The target is an ArsR family transcriptional regulator from a Desulfurococcaceae archaeon.

Target sequence: MLEETVINALKELKSATFEDLRKYLREEKKEEFLDIELRRVLTKLLKEGKIEKVPDPRKNKFLFSIRS

Starting antibody Fv, numbered sequentially along each chain: VH: QVQLLESGGKLVKPGGSLRLSCAASGFTYNNGDEIWIRQAPGKGLEWISYIFASTGRKIYADSLMGRFTISRDNAKNSLYLQMNSLRTEDTAVYYCARDNPDLEYPNSNNDDSLHWGQGTLVTVSS VL: DIVMTQSPLSLPVTPGEPASISCRSSQSLLRSKSNSYLEWYLQKPGQSPQLLIYLASYRASGVPDRFSGSGSGTDFTLKISRVEAEDAGVYYCMQYVDKRFTFGGGTKVEIK

All structures and binding outcomes here are computed predictions, not experimental measurements.

The first variant, VH Y105L with VL R31D, is expected to be a stronger binder than the starting design. In CDR-H3, VH Tyr105 only grazes target Asn60, whereas leucine nestles against Pro55, Asn60, Lys61 and Phe62. In CDR-L1, VL Arg31 brushes target Met1, and its replacement has no lasting contact. The added packing may help, but neither mutation is tested alone. Both are carried forward in the parent, the best design so far.

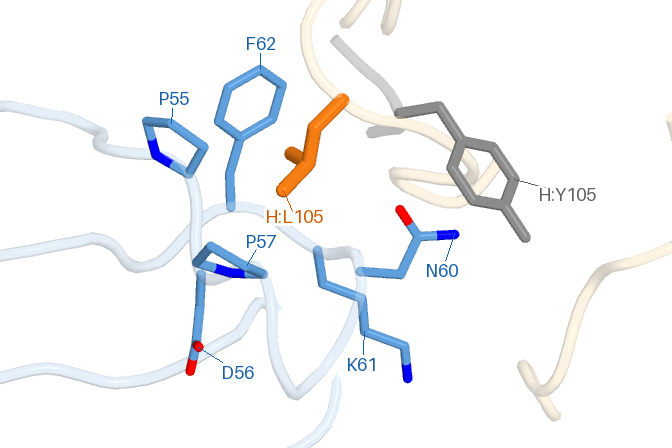
VH Y105L near target Pro55, Asn60, Lys61 and Phe62, with the old side chain gray, the new one orange and target residues blue. Only one of the repeated predictions is pictured each time, with dashes for its possible hydrogen bonds; a bond that most other predictions lack is treated as absent in the text.

With VH Y50A/E104Q, predicted binding is much weaker than the parent's. VH Tyr50 in CDR-H2 lies against target Leu34 and hydrogen-bonds to the backbone of Asp35, and alanine is too short to do either. VH position 104 merely trades a glancing contact with target Asn60 for one with Phe62, so the missing tyrosine is the likelier cause.

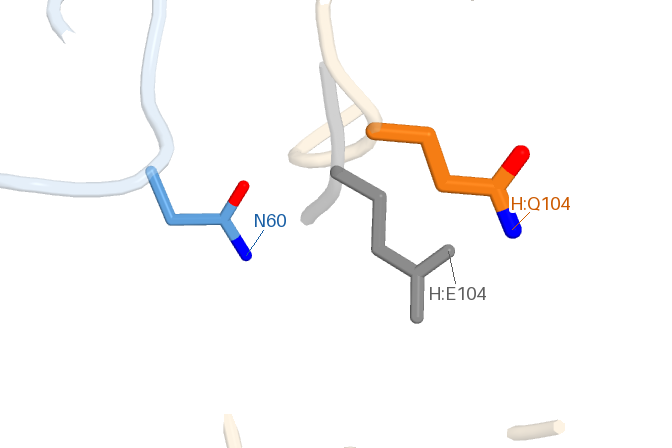
VH E104Q near target Asn60.

VH D111N with VL Y96I scores far below the parent. The backbone hydrogen bond at VH position 111 moves from target Arg40 to Arg39. In CDR-L3, isoleucine touches target Leu34, Ile36 and Glu37 just as VL Tyr96 does. These contacts do not explain so large a drop, although removing an acid near two arginines could contribute.

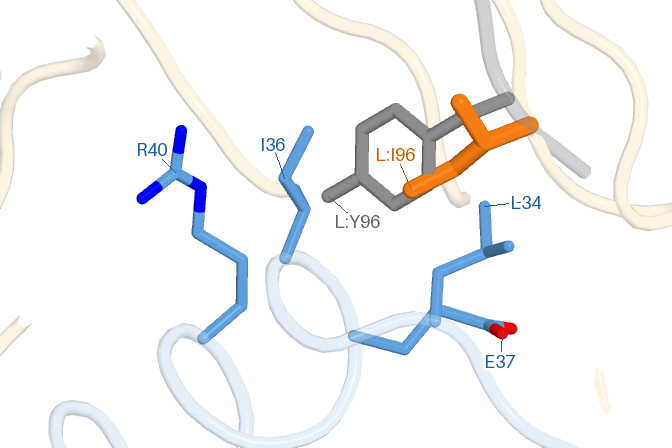
VL Y96I with target Leu34, Ile36, Glu37 and Arg40.

VH L105S with VL S32Y ranks about level with the parent, which is retained. Serine gives up most of the packing of VH Leu105, while VL Tyr32 rests on target Met1 in place of a hydrogen bond to its backbone. VL Ser34 also gains a hydrogen bond to target Lys44. Either the changes offset each other or the leucine's packing matters little.

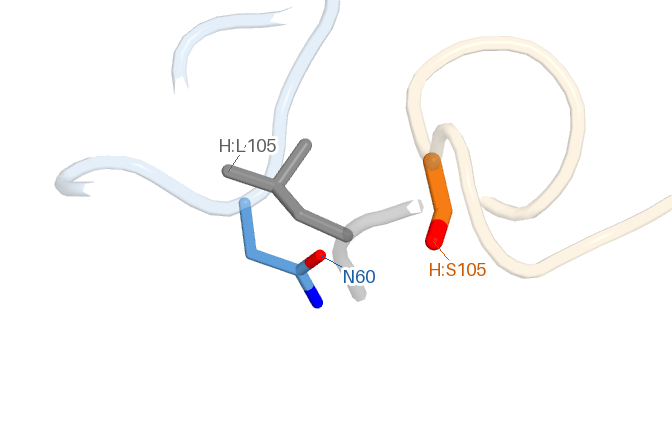
VH L105S near target Asn60, with the old binder superimposed on the new pose.

VH S113L with VL K99P is computed to be highly unfavorable. VH Ser113 in CDR-H3 contacts target Ile36 and hydrogen-bonds to Arg40, while leucine finds no steady partner. VL Lys99 in CDR-L3 lies along target Glu32, Leu34 and Glu37, forming a salt bridge with Glu37. Proline, short and uncharged, keeps only Leu34. Either loss could matter.

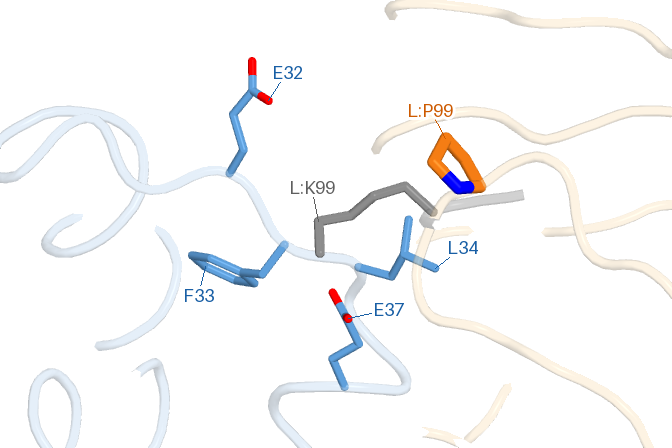
VL K99P with target Glu32, Phe33, Leu34 and Glu37.

The VH Y50F/T55M variant is expected to be a weaker binder. Phenylalanine preserves the packing of VH Tyr50 on target Leu34 but lacks the hydroxyl that bonds to the Asp35 backbone. Nearby, VH Met55 makes less contact with target Arg26 than threonine does. The ring alone may not suffice in this pose, though the second mutation clouds that inference.

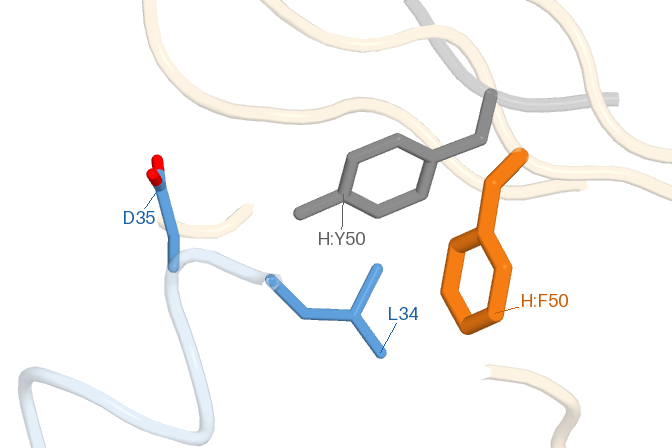
VH Y50F beside target Leu34 and Asp35.

VL Y54R/Y96Q ranks far worse and yields no reliable model of the complex. In the parent, VL framework residue Tyr54 lies on target Arg40 and Thr43, and VL Tyr96 covers Leu34, Ile36 and Glu37. Both aromatic surfaces disappear, and the new arginine could repel target Arg40.

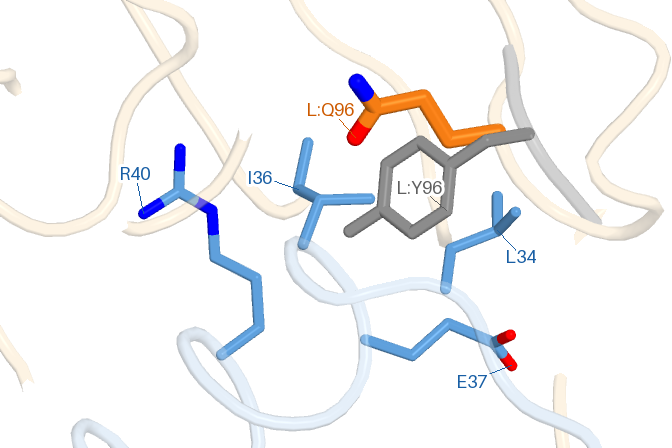
VL Y96Q near target Leu34, Ile36, Glu37 and Arg40, with the variant overlaid on the parent's pose.

Predicted binding is also much weaker for VH D99S with VL Y96R, which cannot be placed on the target with confidence. VH Asp99 in CDR-H3 forms salt bridges with target Arg22 and Arg39, despite lying near Asp35, and serine cannot supply that charge. At VL position 96, arginine puts a charge beside hydrophobic target Leu34 and Ile36. Both changes are plausible liabilities.

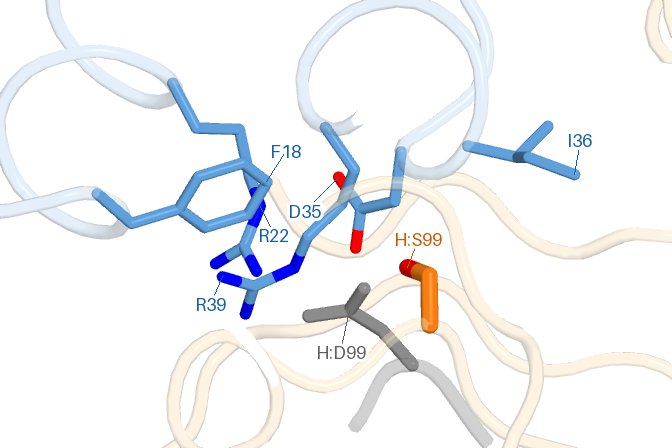
VH D99S near target Arg22, Asp35 and Arg39, with the variant overlaid on the parent's pose.

VH F52D/S113L scores above the parent. In CDR-H2, VH Phe52 packs against target Arg26 and Leu34, whereas aspartate forms a salt bridge with Arg26, at the price of approaching the like-charged Asp35. The pose shifts: VH Ser54 hydrogen-bonds to target Arg26 and Asp35, VH Tyr50 reaches Ile36, and VH Asp33 loses its salt bridge to Arg26. VH Leu113 again has no steady contact, suggesting that the gain comes from around position 52. Both mutations enter the parent.

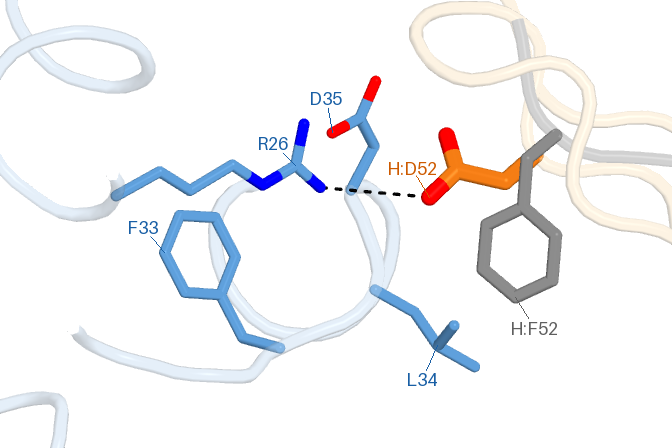
VH F52D with target Arg26, Leu34 and Asp35, with the old binder superimposed on the new pose.

VH N31R with VL K99N falls far below this new parent in the ranking. VH Asn31 in CDR-H1 barely reaches target Glu19 and Arg39, and arginine makes no stable contact. The clearer loss is at VL position 99, where asparagine forfeits the Glu37 salt bridge and nearly all packing on the target's Glu32–Leu34 loop. The salt bridge from VH Arg57 to target Glu32 also disappears.

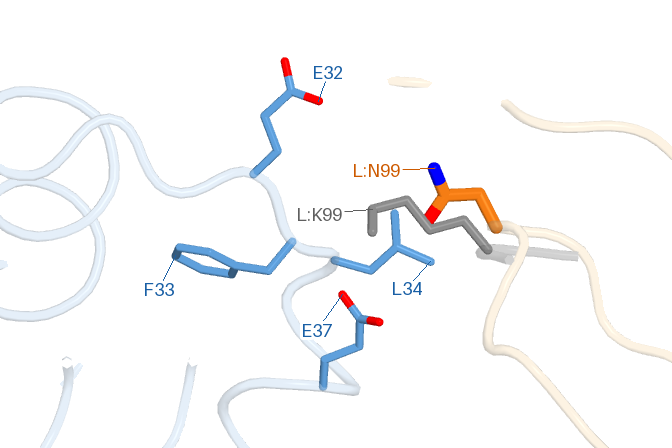
VL K99N with target Glu32, Phe33, Leu34 and Glu37.

VL N35D/K99P is expected to be a much weaker binder. VL Asn35 in CDR-L1 hydrogen-bonds to both target Glu3 and Lys44, since its amide can donate and accept. Aspartate gains a salt bridge with Lys44 but faces a like charge in Glu3. VL Pro99 again lacks the link to target Glu37 and only skims Leu34.

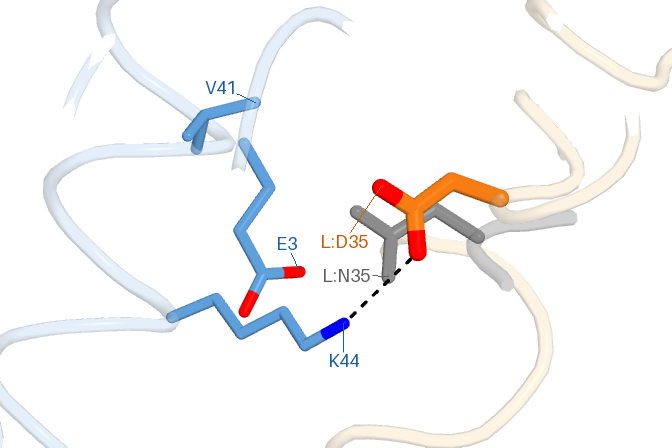
VL N35D with target Glu3, Val41 and Lys44.

VH P106S with VL N35L ranks worse than the parent. VH Pro106 in CDR-H3 fits against target Pro55, Asn60, Lys61 and Phe62, and serine exchanges this packing for a backbone hydrogen bond to Lys53. VL Leu35 still touches target Glu3 and Lys44 but cannot hydrogen-bond through its side chain. Each mutation seems to match its surroundings less well.

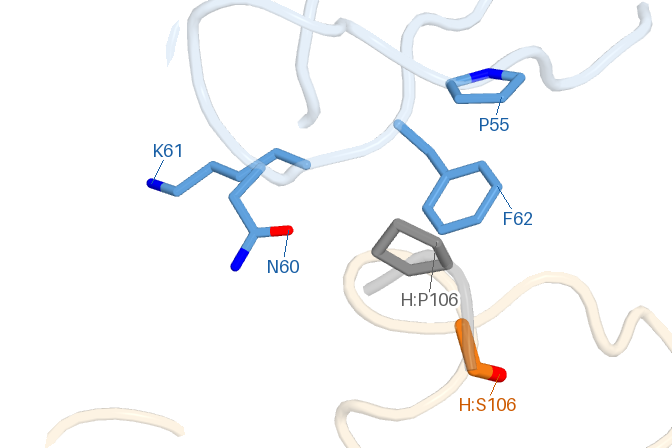
VH P106S with target Pro55, Asn60, Lys61 and Phe62.

For VH P106Y with VL F101H, predicted binding is weaker. VH Tyr106 keeps much of the proline's packing, reaches target Pro57 instead of Phe62, and adds a main-chain hydrogen bond with Asn60. In CDR-L3, VL Phe101 covers target Leu34 and Ile36, but the smaller, more polar histidine holds neither. Uncovering that hydrophobic pair may outweigh any gain.

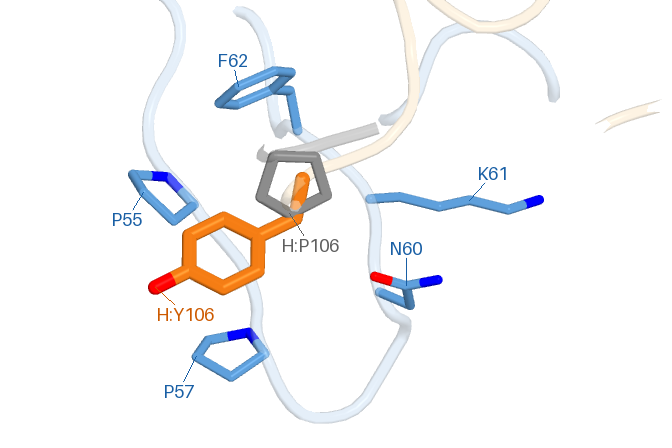
VH P106Y with target Pro55, Pro57, Asn60, Lys61 and Phe62.

VH P101N with VL K99G is computed to be very unfavorable. VH position 101 only brushes target Arg39 with either residue. Glycine at VL position 99 loses the salt bridge to target Glu37 and almost all the loop packing. Proline, asparagine and glycine here all accompany large drops, which suggests that lysine's length and charge matter.

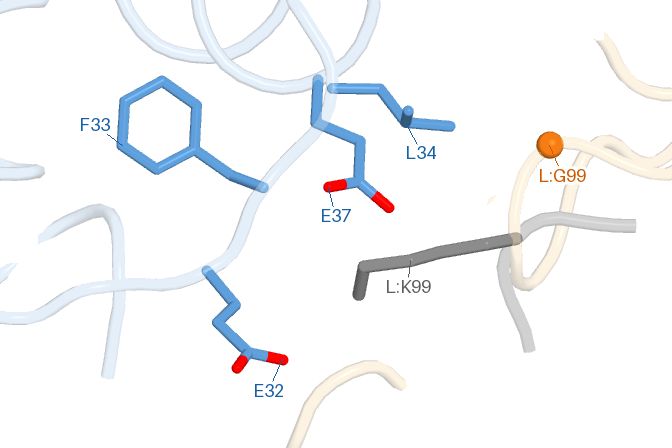
VL K99G with target Glu32, Phe33, Leu34 and Glu37.

VH Y50S/P106L scores below the parent. VH Leu106 meets the same target residues as proline, but VH Ser50 loses the tyrosine's contact with target Leu34 and Ile36. The hydrogen bonds from VH Ser54 to target Arg26 and Asp35 also vanish. New bonds elsewhere, including VL Tyr37 to target Glu37, apparently do not compensate.

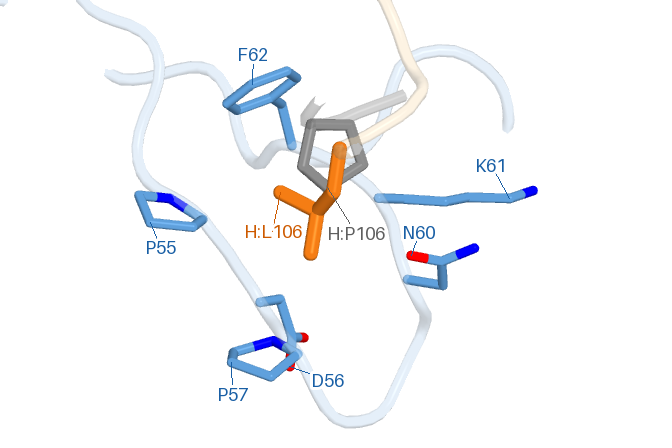
VH P106L with target Pro55, Asn60, Lys61 and Phe62.

VH Y50D with VL Y54D ranks far worse, and no dependable pose emerges. The VH mutation brings a charge to the hydrophobic target Leu34 and Ile36. The VL mutation removes a ring lying across target Arg40, Thr43 and Lys44. Aspartate might seem suited to those basic residues, but it offers little surface for their long side chains to rest on.

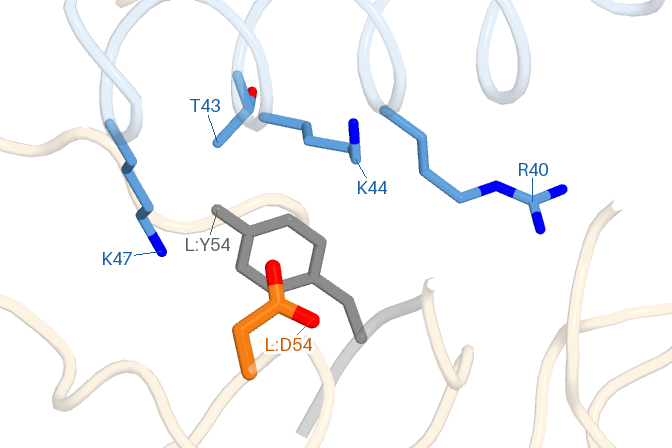
VL Y54D with target Arg40, Thr43, Lys44 and Lys47.

VH D52E/L105Y is expected to be a stronger binder. VH Glu52 keeps the salt bridge to target Arg26, and its extra methylene may be what lets it pack on Asp35 and hydrogen-bond to that residue's backbone, although the like charges remain close. VH Leu105 by now only grazes target Asn60 and Phe62, and the restored tyrosine packs on Lys61. VH Asp33 also gains a salt bridge to target Arg39. The mutations' separate effects are unresolved, and both are kept.

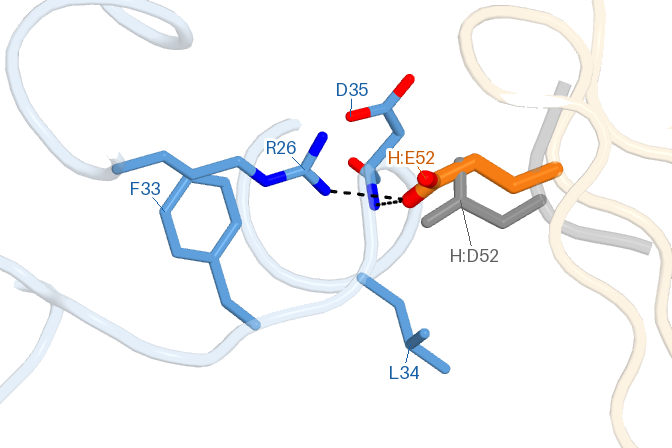
VH D52E with target Arg26, Phe33, Leu34 and Asp35.

This variant is the best overall. It differs from the start by VH F52E/S113L and VL R31D, ranks far better, and has a confidently predicted interface. In it, VH Leu113 packs on target Arg40 and Thr43, and VL Asp31 hydrogen-bonds to the backbone of target Met1 and Leu2.

Final sequence: VH: QVQLLESGGKLVKPGGSLRLSCAASGFTYNNGDEIWIRQAPGKGLEWISYIEASTGRKIYADSLMGRFTISRDNAKNSLYLQMNSLRTEDTAVYYCARDNPDLEYPNSNNDDLLHWGQGTLVTVSS VL: DIVMTQSPLSLPVTPGEPASISCRSSQSLLDSKSNSYLEWYLQKPGQSPQLLIYLASYRASGVPDRFSGSGSGTDFTLKISRVEAEDAGVYYCMQYVDKRFTFGGGTKVEIK

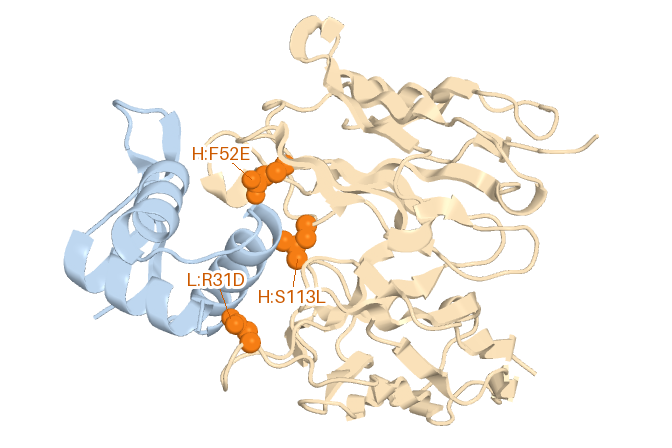
The final complex, with the target pale blue, the binder pale orange and side chains that differ from the start as orange spheres.

Because the mutations come in pairs, lessons about single positions are inferences. The predictions favor a binder that covers target Leu34 and Ile36 with aromatic rings, VH Tyr50 and VL Phe101, and keeps VL Tyr96 beside Glu37. They also favor complementary charges around this patch: VL Lys99 for target Glu37, an acid at VH position 52 for Arg26, and VH Asp99 for Arg39 and Arg40.

Farther out, the favored contacts are VL Tyr54 across the target's Arg40–Lys44 helix, the neutral amide of VL Asn35 between Glu3 and Lys44, and VH Pro106 against Pro55 and Asn60–Phe62. VH position 105 appears more tolerant. The changes to avoid, by these predictions, are shortening VL Lys99, replacing the interface aromatics with small, polar or charged residues, and adding a charge that suits one target neighbor but opposes another without a compensating gain.